# Replacements in a minibinder against a hotdog fold thioesterase

The target is a hotdog fold thioesterase from *Enteractinococcus helveticum*, or possibly one domain of it.

Target sequence: MSHALGVSDTTRTTSPTDVRRGNFGPNDHPAWGHDRASEWLGVTITEYAPGYAKGHMPVREDMLNGFNIAHGGMVFALADSIFAWTCNSPDGDGSTITVAQGADINFVSSPQLGTILTATGHLRASTGRSGLYDITVIDDQGNLVAEFRGRSRTIPNPNR

Starting binder: SMSPEHRARKKENMETLLSMFKKKYDELEAAGAKGISEKKYKARLATYKDNIDFLEESLERLFG

Co-folded model of the target and the binder:
Amino acid sequence: MSHALGVSDTTRTTSPTDVRRGNFGPNDHPAWGHDRASEWLGVTITEYAPGYAKGHMPVREDMLNGFNIAHGGMVFALADSIFAWTCNSPDGDGSTITVAQGADINFVSSPQLGTILTATGHLRASTGRSGLYDITVIDDQGNLVAEFRGRSRTIPNPNR
Amino acid sequence: SMSPEHRARKKENMETLLSMFKKKYDELEAAGAKGISEKKYKARLATYKDNIDFLEESLERLFG
Repeated sequence: MSHALGVSDTTRTTSPTDVRRGNFGPNDHPAWGHDRASEWLGVTITEYAPGYAKGHMPVREDMLNGFNIAHGGMVFALADSIFAWTCNSPDGDGSTITVAQGADINFVSSPQLGTILTATGHLRASTGRSGLYDITVIDDQGNLVAEFRGRSRTIPNPNR
Repeated sequence: SMSPEHRARKKENMETLLSMFKKKYDELEAAGAKGISEKKYKARLATYKDNIDFLEESLERLFG
């Protein structure tokens, strides 16, 4: 008999009163030392709660591909950064860490230079040490840019 | 906890976002609701304004 820890329609999702708001840098997370990649991307996390995170990234000139739109890899990197915060609440006790085990992305539209991207992550389901997450990327006009699905694995924190 | 270098980078990233949100707010306000619904226009202005206010408040509190 499988042990399902997934969220049902009647199970509490992240409520507005659980959400921490601020302007957090990638290095403000207690679970890791320095996220140099997210710092380079210019990611700012503005909201987080268990199973939830939201952040921004500007599209800079050095992020453009050969068609002068944001490189898909940059959009992926933003989504992956928010995925990590969605999986690893800063308010956790630090006994475990949750790492990426796989991900896929579907690109819907082409962000241009000067666009501010917003990525929002949600836990969709968890079973044992495995998790399934959705990260949605929108531009500053509200248009869908990408949908990212991440698979995670929770392991003991090696620094505990 | 944060090194002076990391602290400076955080401030720079926040200032960049603030400048960009201000520019987008000003451009949208000047253009008006052309091509979008009045509800969507007001929502976008409000979103930019909220981000501007929050970034300004945060910059003052953290780096003032």

All structures and binding effects described here were computed, not measured.

## Met2Val and Lys24Arg

The binder's Met2, in a loop, only grazed the target's Asp28. Lys24, in the first helix, touched the target's Ile116, hydrogen-bonded to the Gly114 backbone and formed a salt bridge with Asp140. The calculation strongly disfavored this mutant and gave no reliable complex. Arginine keeps the charge, but its broader tip may have fitted poorly.

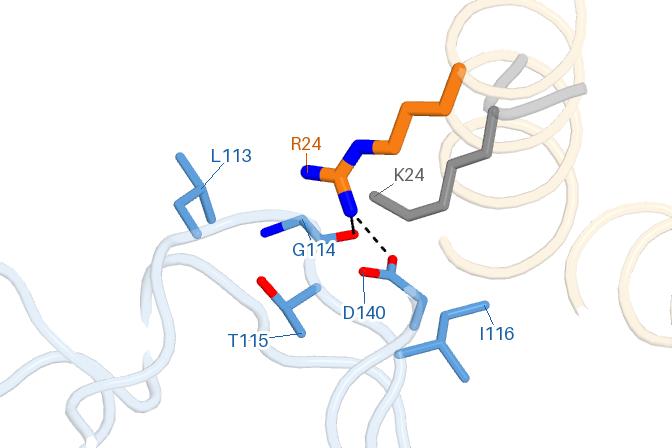
Lys24Arg near Gly114, Ile116 and Asp140, with the old side chain gray, the new one orange and target residues blue. Only one of the repeated predictions is pictured each time, with dashes for its possible hydrogen bonds; only those that persist from model to model count as bonds in the text.

## Leu17Thr and Ser58Gln

Leu17, in the binder's first helix, rested against the target's Thr44, His56 and Pro58. Ser58, in the second helix, hydrogen-bonded to the target's Asn23. The mutant underperformed badly in silico, with no dependable placement. Threonine offers less nonpolar surface, and glutamine may have been too long.

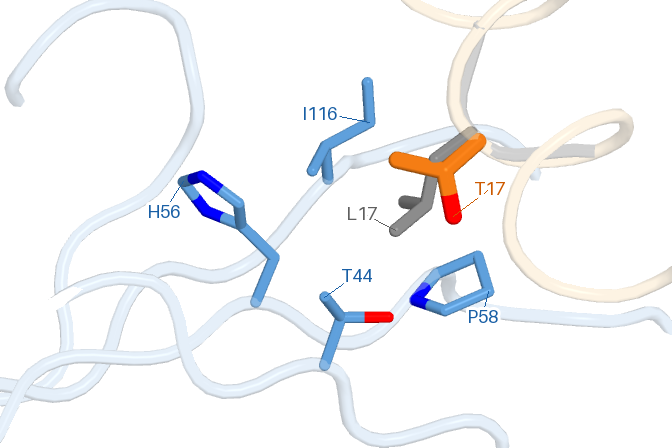
Leu17Thr, overlaid on the earlier pose, near target Thr44, His56 and Pro58.

## Arg9His and Phe54Tyr

The binder's Arg9 (first helix) touched the target's Glu39, while Phe54 (second helix) lay across its Arg21, Gly22 and Asn23 loop. This pair was heavily disfavored. Without a credible complex, the lost charge and the added hydroxyl both remained possible causes.

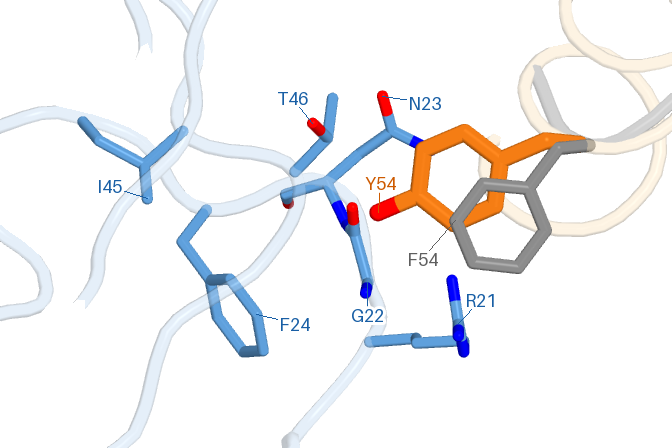
Phe54Tyr, overlaid on the earlier pose, near target Arg21, Gly22 and Asn23.

## His6Asp and Asn51Ser

The binder's His6 (first helix) hydrogen-bonded to the target's His34, and Asn51 (second helix) to its His56. In silico the mutant fell far behind the starting design. Its position was uncertain, leaving no contacts to explain why.

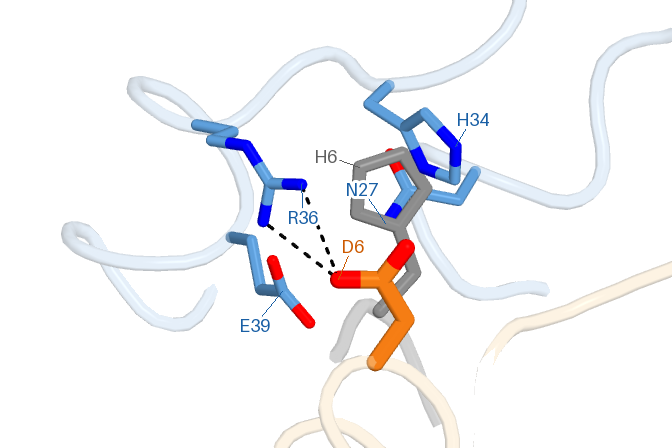
His6Asp near target His34 and Glu39.

## Met14Leu and Phe54Trp

Met14, in the binder's first helix, touched the target's Asn23, and Phe54 covered target residues 21 to 23. The calculation favored this mutant, which became the running best.

Leu14 reached the target's Thr44 as well as Asn23. Trp54 met Leu5, Arg21 and Gly22, and its backbone hydrogen-bonded to Asn23, although the binder's Lys10 lost its bond to the Asn23 backbone. Fuller nonpolar coverage plausibly helped, through either replacement or both.

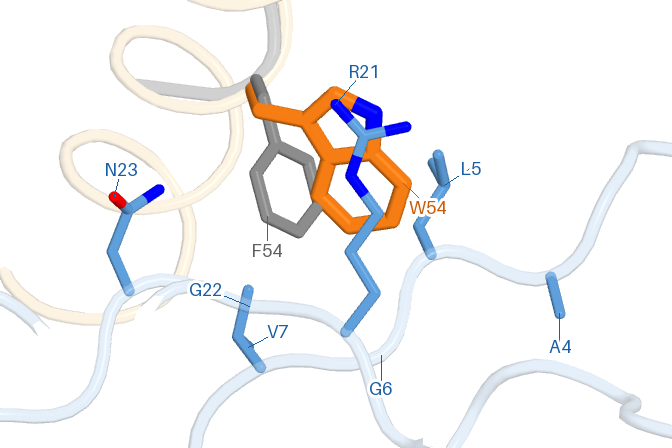
Phe54Trp, with the old binder overlaid on the new pose, near target Leu5, Arg21 and Gly22.

## Asn13Gln and Glu57Met

The binder's Asn13 (first helix) touched the target's Gly42 and hydrogen-bonded to Thr44. Glu57 (second helix) touched the target's Leu5 and paired with Arg12. The mutant greatly underperformed the running best and could not be placed reliably. Lengthening one side chain and neutralizing the other may have broken these polar links.

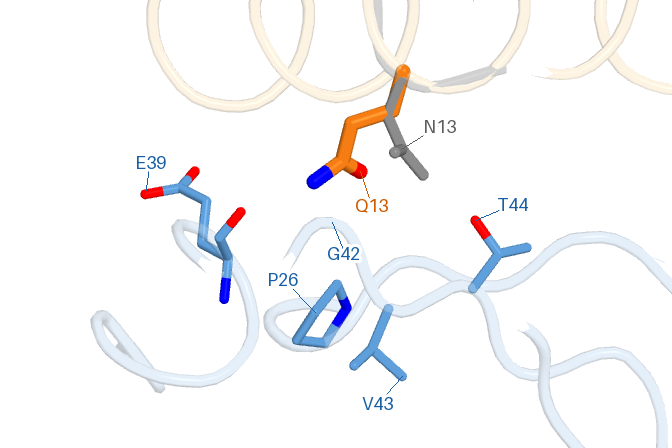
Asn13Gln, overlaid on the earlier pose, near target Gly42 and Thr44.

## Lys10Arg and Lys24His

Both lysines, in the binder's first helix, formed salt bridges: Lys10 with the target's Asp28, and Lys24 with Asp140. Replacing them was strongly disfavored, and no convincing complex emerged. Histidine, shorter and mostly neutral, was probably a poor partner for Asp140.

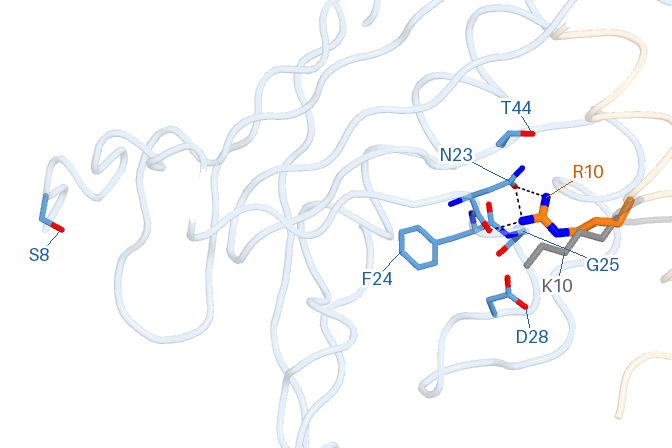
Lys10Arg near target Asn23 and Asp28.

## His6Arg and Trp54Leu

The binder's His6 bonded to the target's His34, while Trp54 covered Leu5, Arg21 and Gly22. The calculation rated the mutant about level with the running best, which was retained.

Arg6 kept the His34 bond but approached the like-charged target Arg36. Leu54 traded Leu5 for Thr46 and kept its backbone bond to Asn23, suggesting that an aromatic ring was not essential. The binder's Arg9 and Asn13 lost contact with the target's Glu39 and Gly42, respectively.

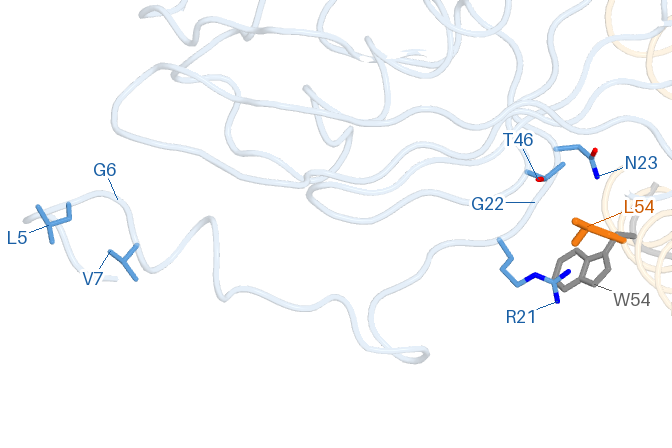
Trp54Leu near target Arg21, Gly22 and Thr46.

## Asn51Asp and Ser58Asp

In the binder's second helix, Asn51 hydrogen-bonded to the target's His56, and Ser58 to its Asn23. This mutant outperformed the running best in silico and replaced it.

Asp58 bonded to both the side chain and backbone of Asn23, whereas Asp51 only brushed His56. The binder's Leu17 gained contact with the target's Ile116, and Arg44 lost its bond to the target's Gln141 backbone. A short carboxylate may suit the Asn23 loop, though neither replacement was tested alone.

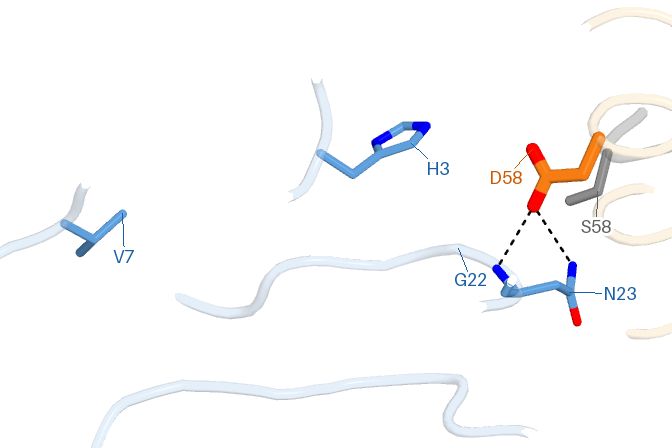
Ser58Asp near target Gly22 and Asn23.

## Leu14Gly and Asp58Glu

The binder's Leu14 touched the target's Asn23 and Thr44, and Asp58 bonded to Asn23. The calculation disfavored the mutant by a wide margin, finding no trustworthy pose. Glycine removes packing and destabilizes helices, while glutamate may have overshot Asn23.

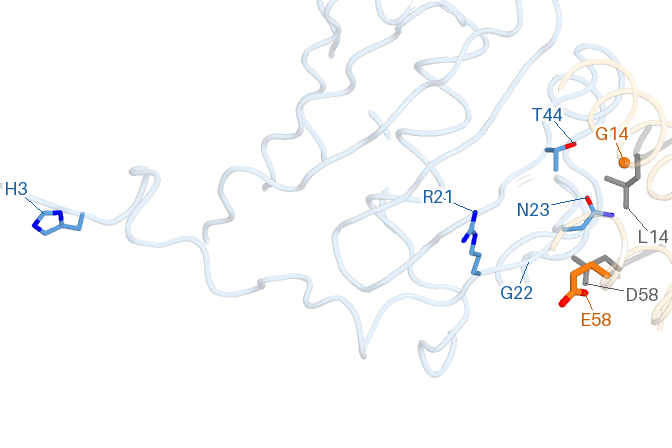
Asp58Glu and Leu14Gly near target Asn23 and Thr44.

## Leu17Tyr and Leu62Asn

The binder's Leu17 sat among the target's Thr44, His56, Pro58 and Ile116. Leu62, late in the second helix, had no lasting target contact. The mutant fared far worse in silico.

Tyr17 hydrogen-bonded to the target backbone at Gly42, His56 and Met57 but lost Ile116, and Asn62 made no steady contact. The binder's Lys10 regained its bond to the target's Asn23 as Trp54 lost its own. The new hydrogen bonds may not have repaid the cost of burying a bulky, polar group.

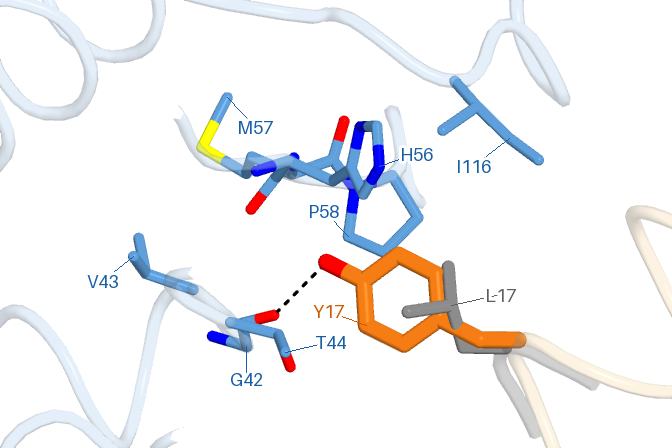
Leu17Tyr near target Gly42, His56, Met57 and Ile116.

## Arg44His and Trp54Asp

In the binder's second helix, Arg44 touched the target's Gln141, and Trp54 covered Arg21 and Gly22. This combination was sharply disfavored and lacked a reliable pose. Aspartate probably could not replace the ring's nonpolar surface, and histidine has less reach than arginine.

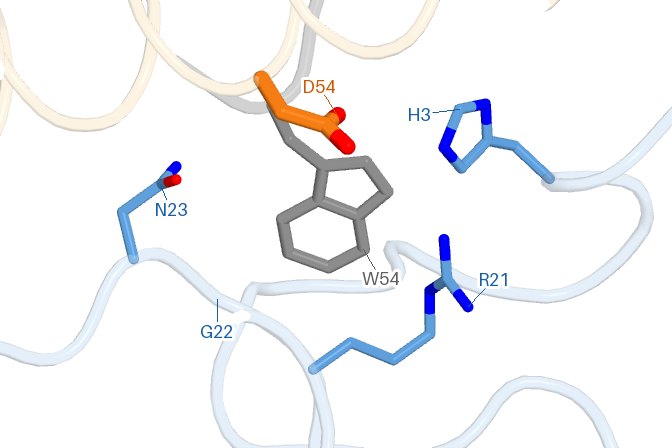
Trp54Asp near target Arg21, Gly22 and Asn23.

## Trp54Lys and Arg61Glu

The binder's Trp54 lay on the target's Arg21 loop, while Arg61, further along the same helix, had no steady target partner. The mutant underperformed in silico.

Lys54 touched only the target's Gly22, Glu61 found no lasting partner, and the binder's Asp50 lost a salt bridge with the target's Arg21. A positive charge beside that arginine was likely unwelcome.

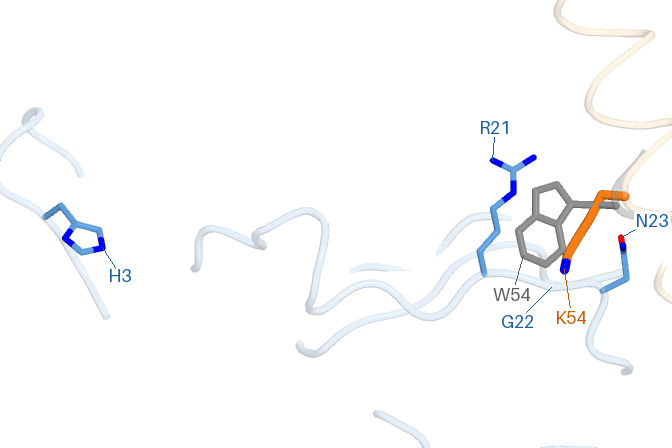
Trp54Lys near target Arg21 and Gly22.

## Asn13Thr and Trp54Asp

The binder's Asn13 engaged the target's Gly42 and Thr44, and Trp54 its Arg21 loop. The calculation strongly disfavored these replacements.

Thr13 kept Gly42 but lost the Thr44 bond, and Asp54 merely skimmed Asn23. The binder's Leu17 lost the target's His56 and Ile116, and the Asp50 bridge to the target's Arg21 disappeared. Removing the ring may have loosened the wider interface.

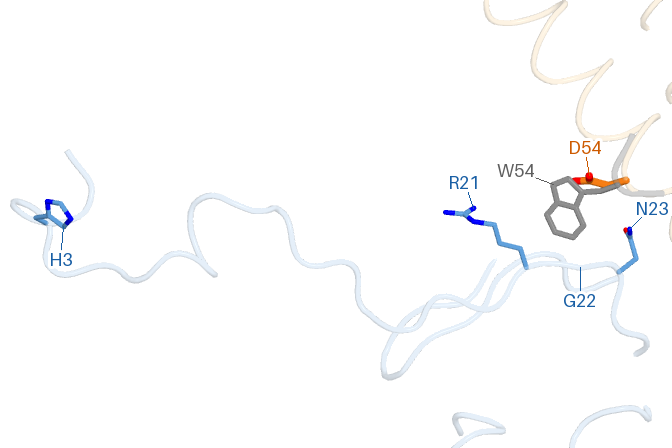
Trp54Asp near target Arg21, Gly22 and Asn23.

## Lys24His and Asp51Ser

The binder's Lys24 linked the target's Gly114, Ile116 and Asp140, while Asp51 grazed His56. In silico the mutant trailed far behind, with no credible placement. Both replacements had appeared in earlier disfavored mutants, so either could have been responsible.

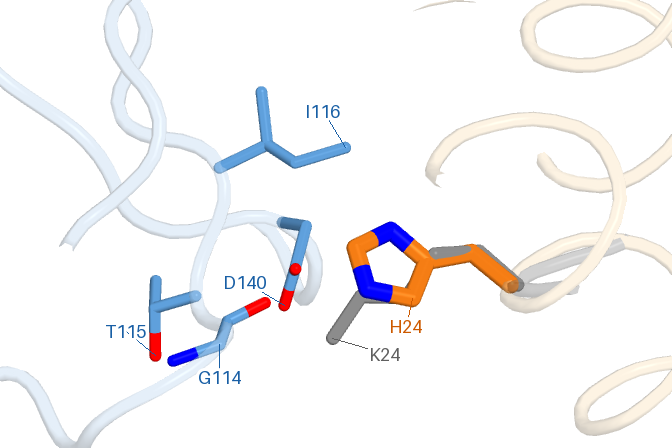
Lys24His, overlaid on the earlier pose, near target Gly114, Ile116 and Asp140.

## His6Asp and Tyr48Asn

The binder's His6 bonded to the target's His34, and Tyr48 (second helix) to the Asp140 backbone. The calculation showed little difference, and the running best stood.

Asp6 kept the His34 bond despite nearing the target's negative Glu39, while Asn48 made no steady contact. The binder's Leu17 lost the target's His56 and Ile116, and Lys24 also lost Ile116. The contacts did not explain the tie, but Asp6 being tolerated here cast suspicion on Ser51 in their earlier pairing.

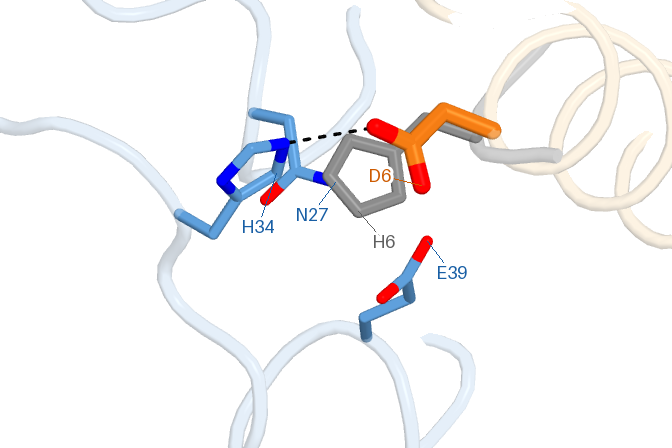
His6Asp near target His34 and Glu39.

## Met20Leu and Phe21Trp

In the binder's first helix, Met20 touched the target's Pro58, Gly114 and Ile116, and Phe21 its His56 and Ile116. Favored by the calculation, this mutant became the running best.

Leu20 kept Pro58 and Ile116, Trp21 added Asp140, and the binder's Arg44 regained its bond to the target's Gln141 backbone. A compact leucine beside a larger ring may have covered this patch better.

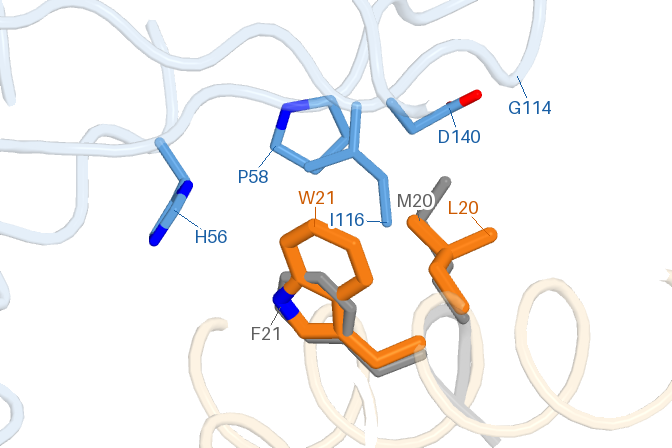
Met20Leu and Phe21Trp near target His56, Pro58, Ile116 and Asp140.

## Leu20Phe and Asp58Glu

The binder's Leu20 rested on the target's Pro58 and Ile116, and Asp58 held Asn23. Enlarging both was heavily disfavored, leaving the complex uncertain. Phenylalanine may have crowded the patch, or glutamate may have missed its bonds.

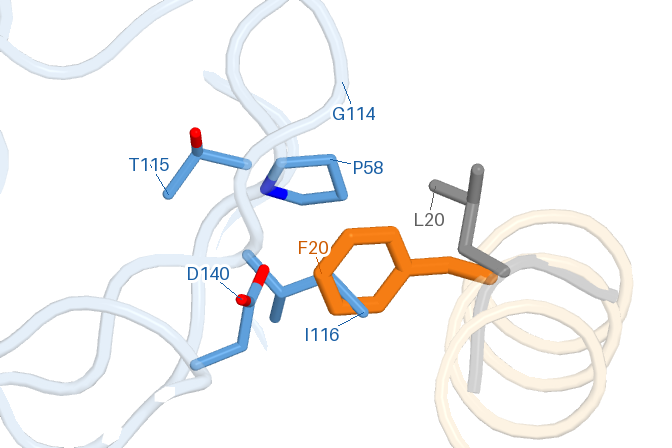
Leu20Phe, overlaid on the earlier pose, near target Pro58 and Ile116.

## His6Ser and Asp58Glu

The binder's His6 bonded to the target's His34, and Asp58 to Asn23. The mutant underperformed severely in silico, without a dependable pose. Since position 6 had tolerated other residues and every Glu58 mutant had fared badly, glutamate was the likelier cause.

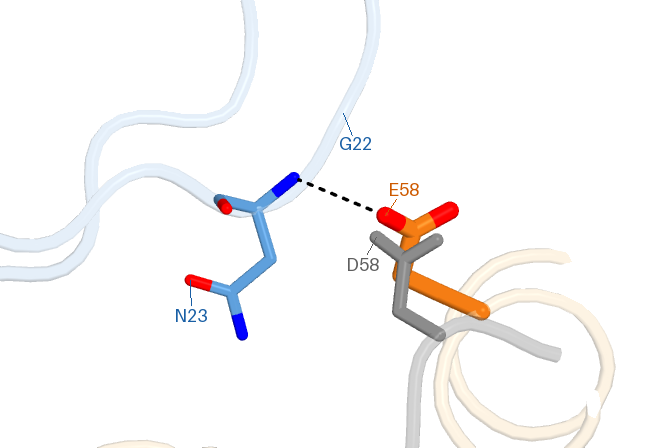
Asp58Glu near target Gly22 and Asn23.

## The final design

The overall best carried Met14Leu, Met20Leu, Phe21Trp, Asn51Asp, Phe54Trp and Ser58Asp. It far outperformed the start in silico, with a confidently predicted interface in which the binder's Asp50 and Asp51 both formed salt bridges with the target's Arg21.

Final binder: SMSPEHRARKKENLETLLSLWKKKYDELEAAGAKGISEKKYKARLATYKDDIDWLEEDLERLFG

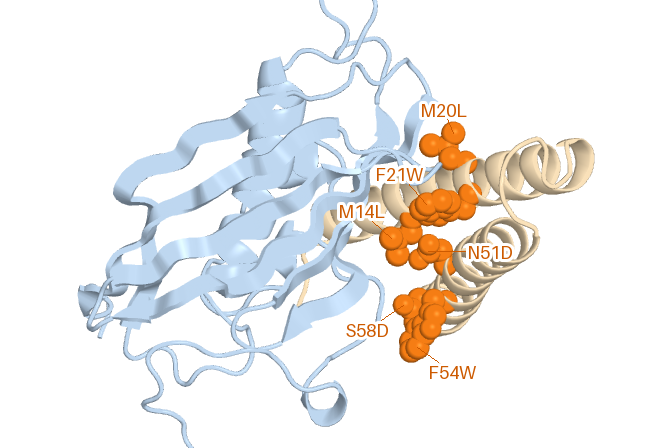
The final complex, with the target pale blue, the binder pale orange and changed side chains as orange spheres.

## What this target wants

Because replacements came in pairs, these preferences are inferences. Along the binder's first helix, the predictions favored leucines at 14, 17 and 20 and tryptophan at 21, covering the target's Thr44, His56, Pro58 and Ile116. They also favored keeping Asn13 by the target's Thr44 and Lys24 by its Asp140.

On the second helix, they favored a large nonpolar residue at 54 (tryptophan or leucine) over the target's Arg21 and Gly22, with aspartates at 51 and 58 facing Arg21 and Asn23. Binder positions 6 and 48 appeared more tolerant.

The predictions argued against charge at binder position 54, glutamate or glutamine at 58, serine at 51, glycine at 14, threonine or tyrosine at 17, and arginine or histidine at 24.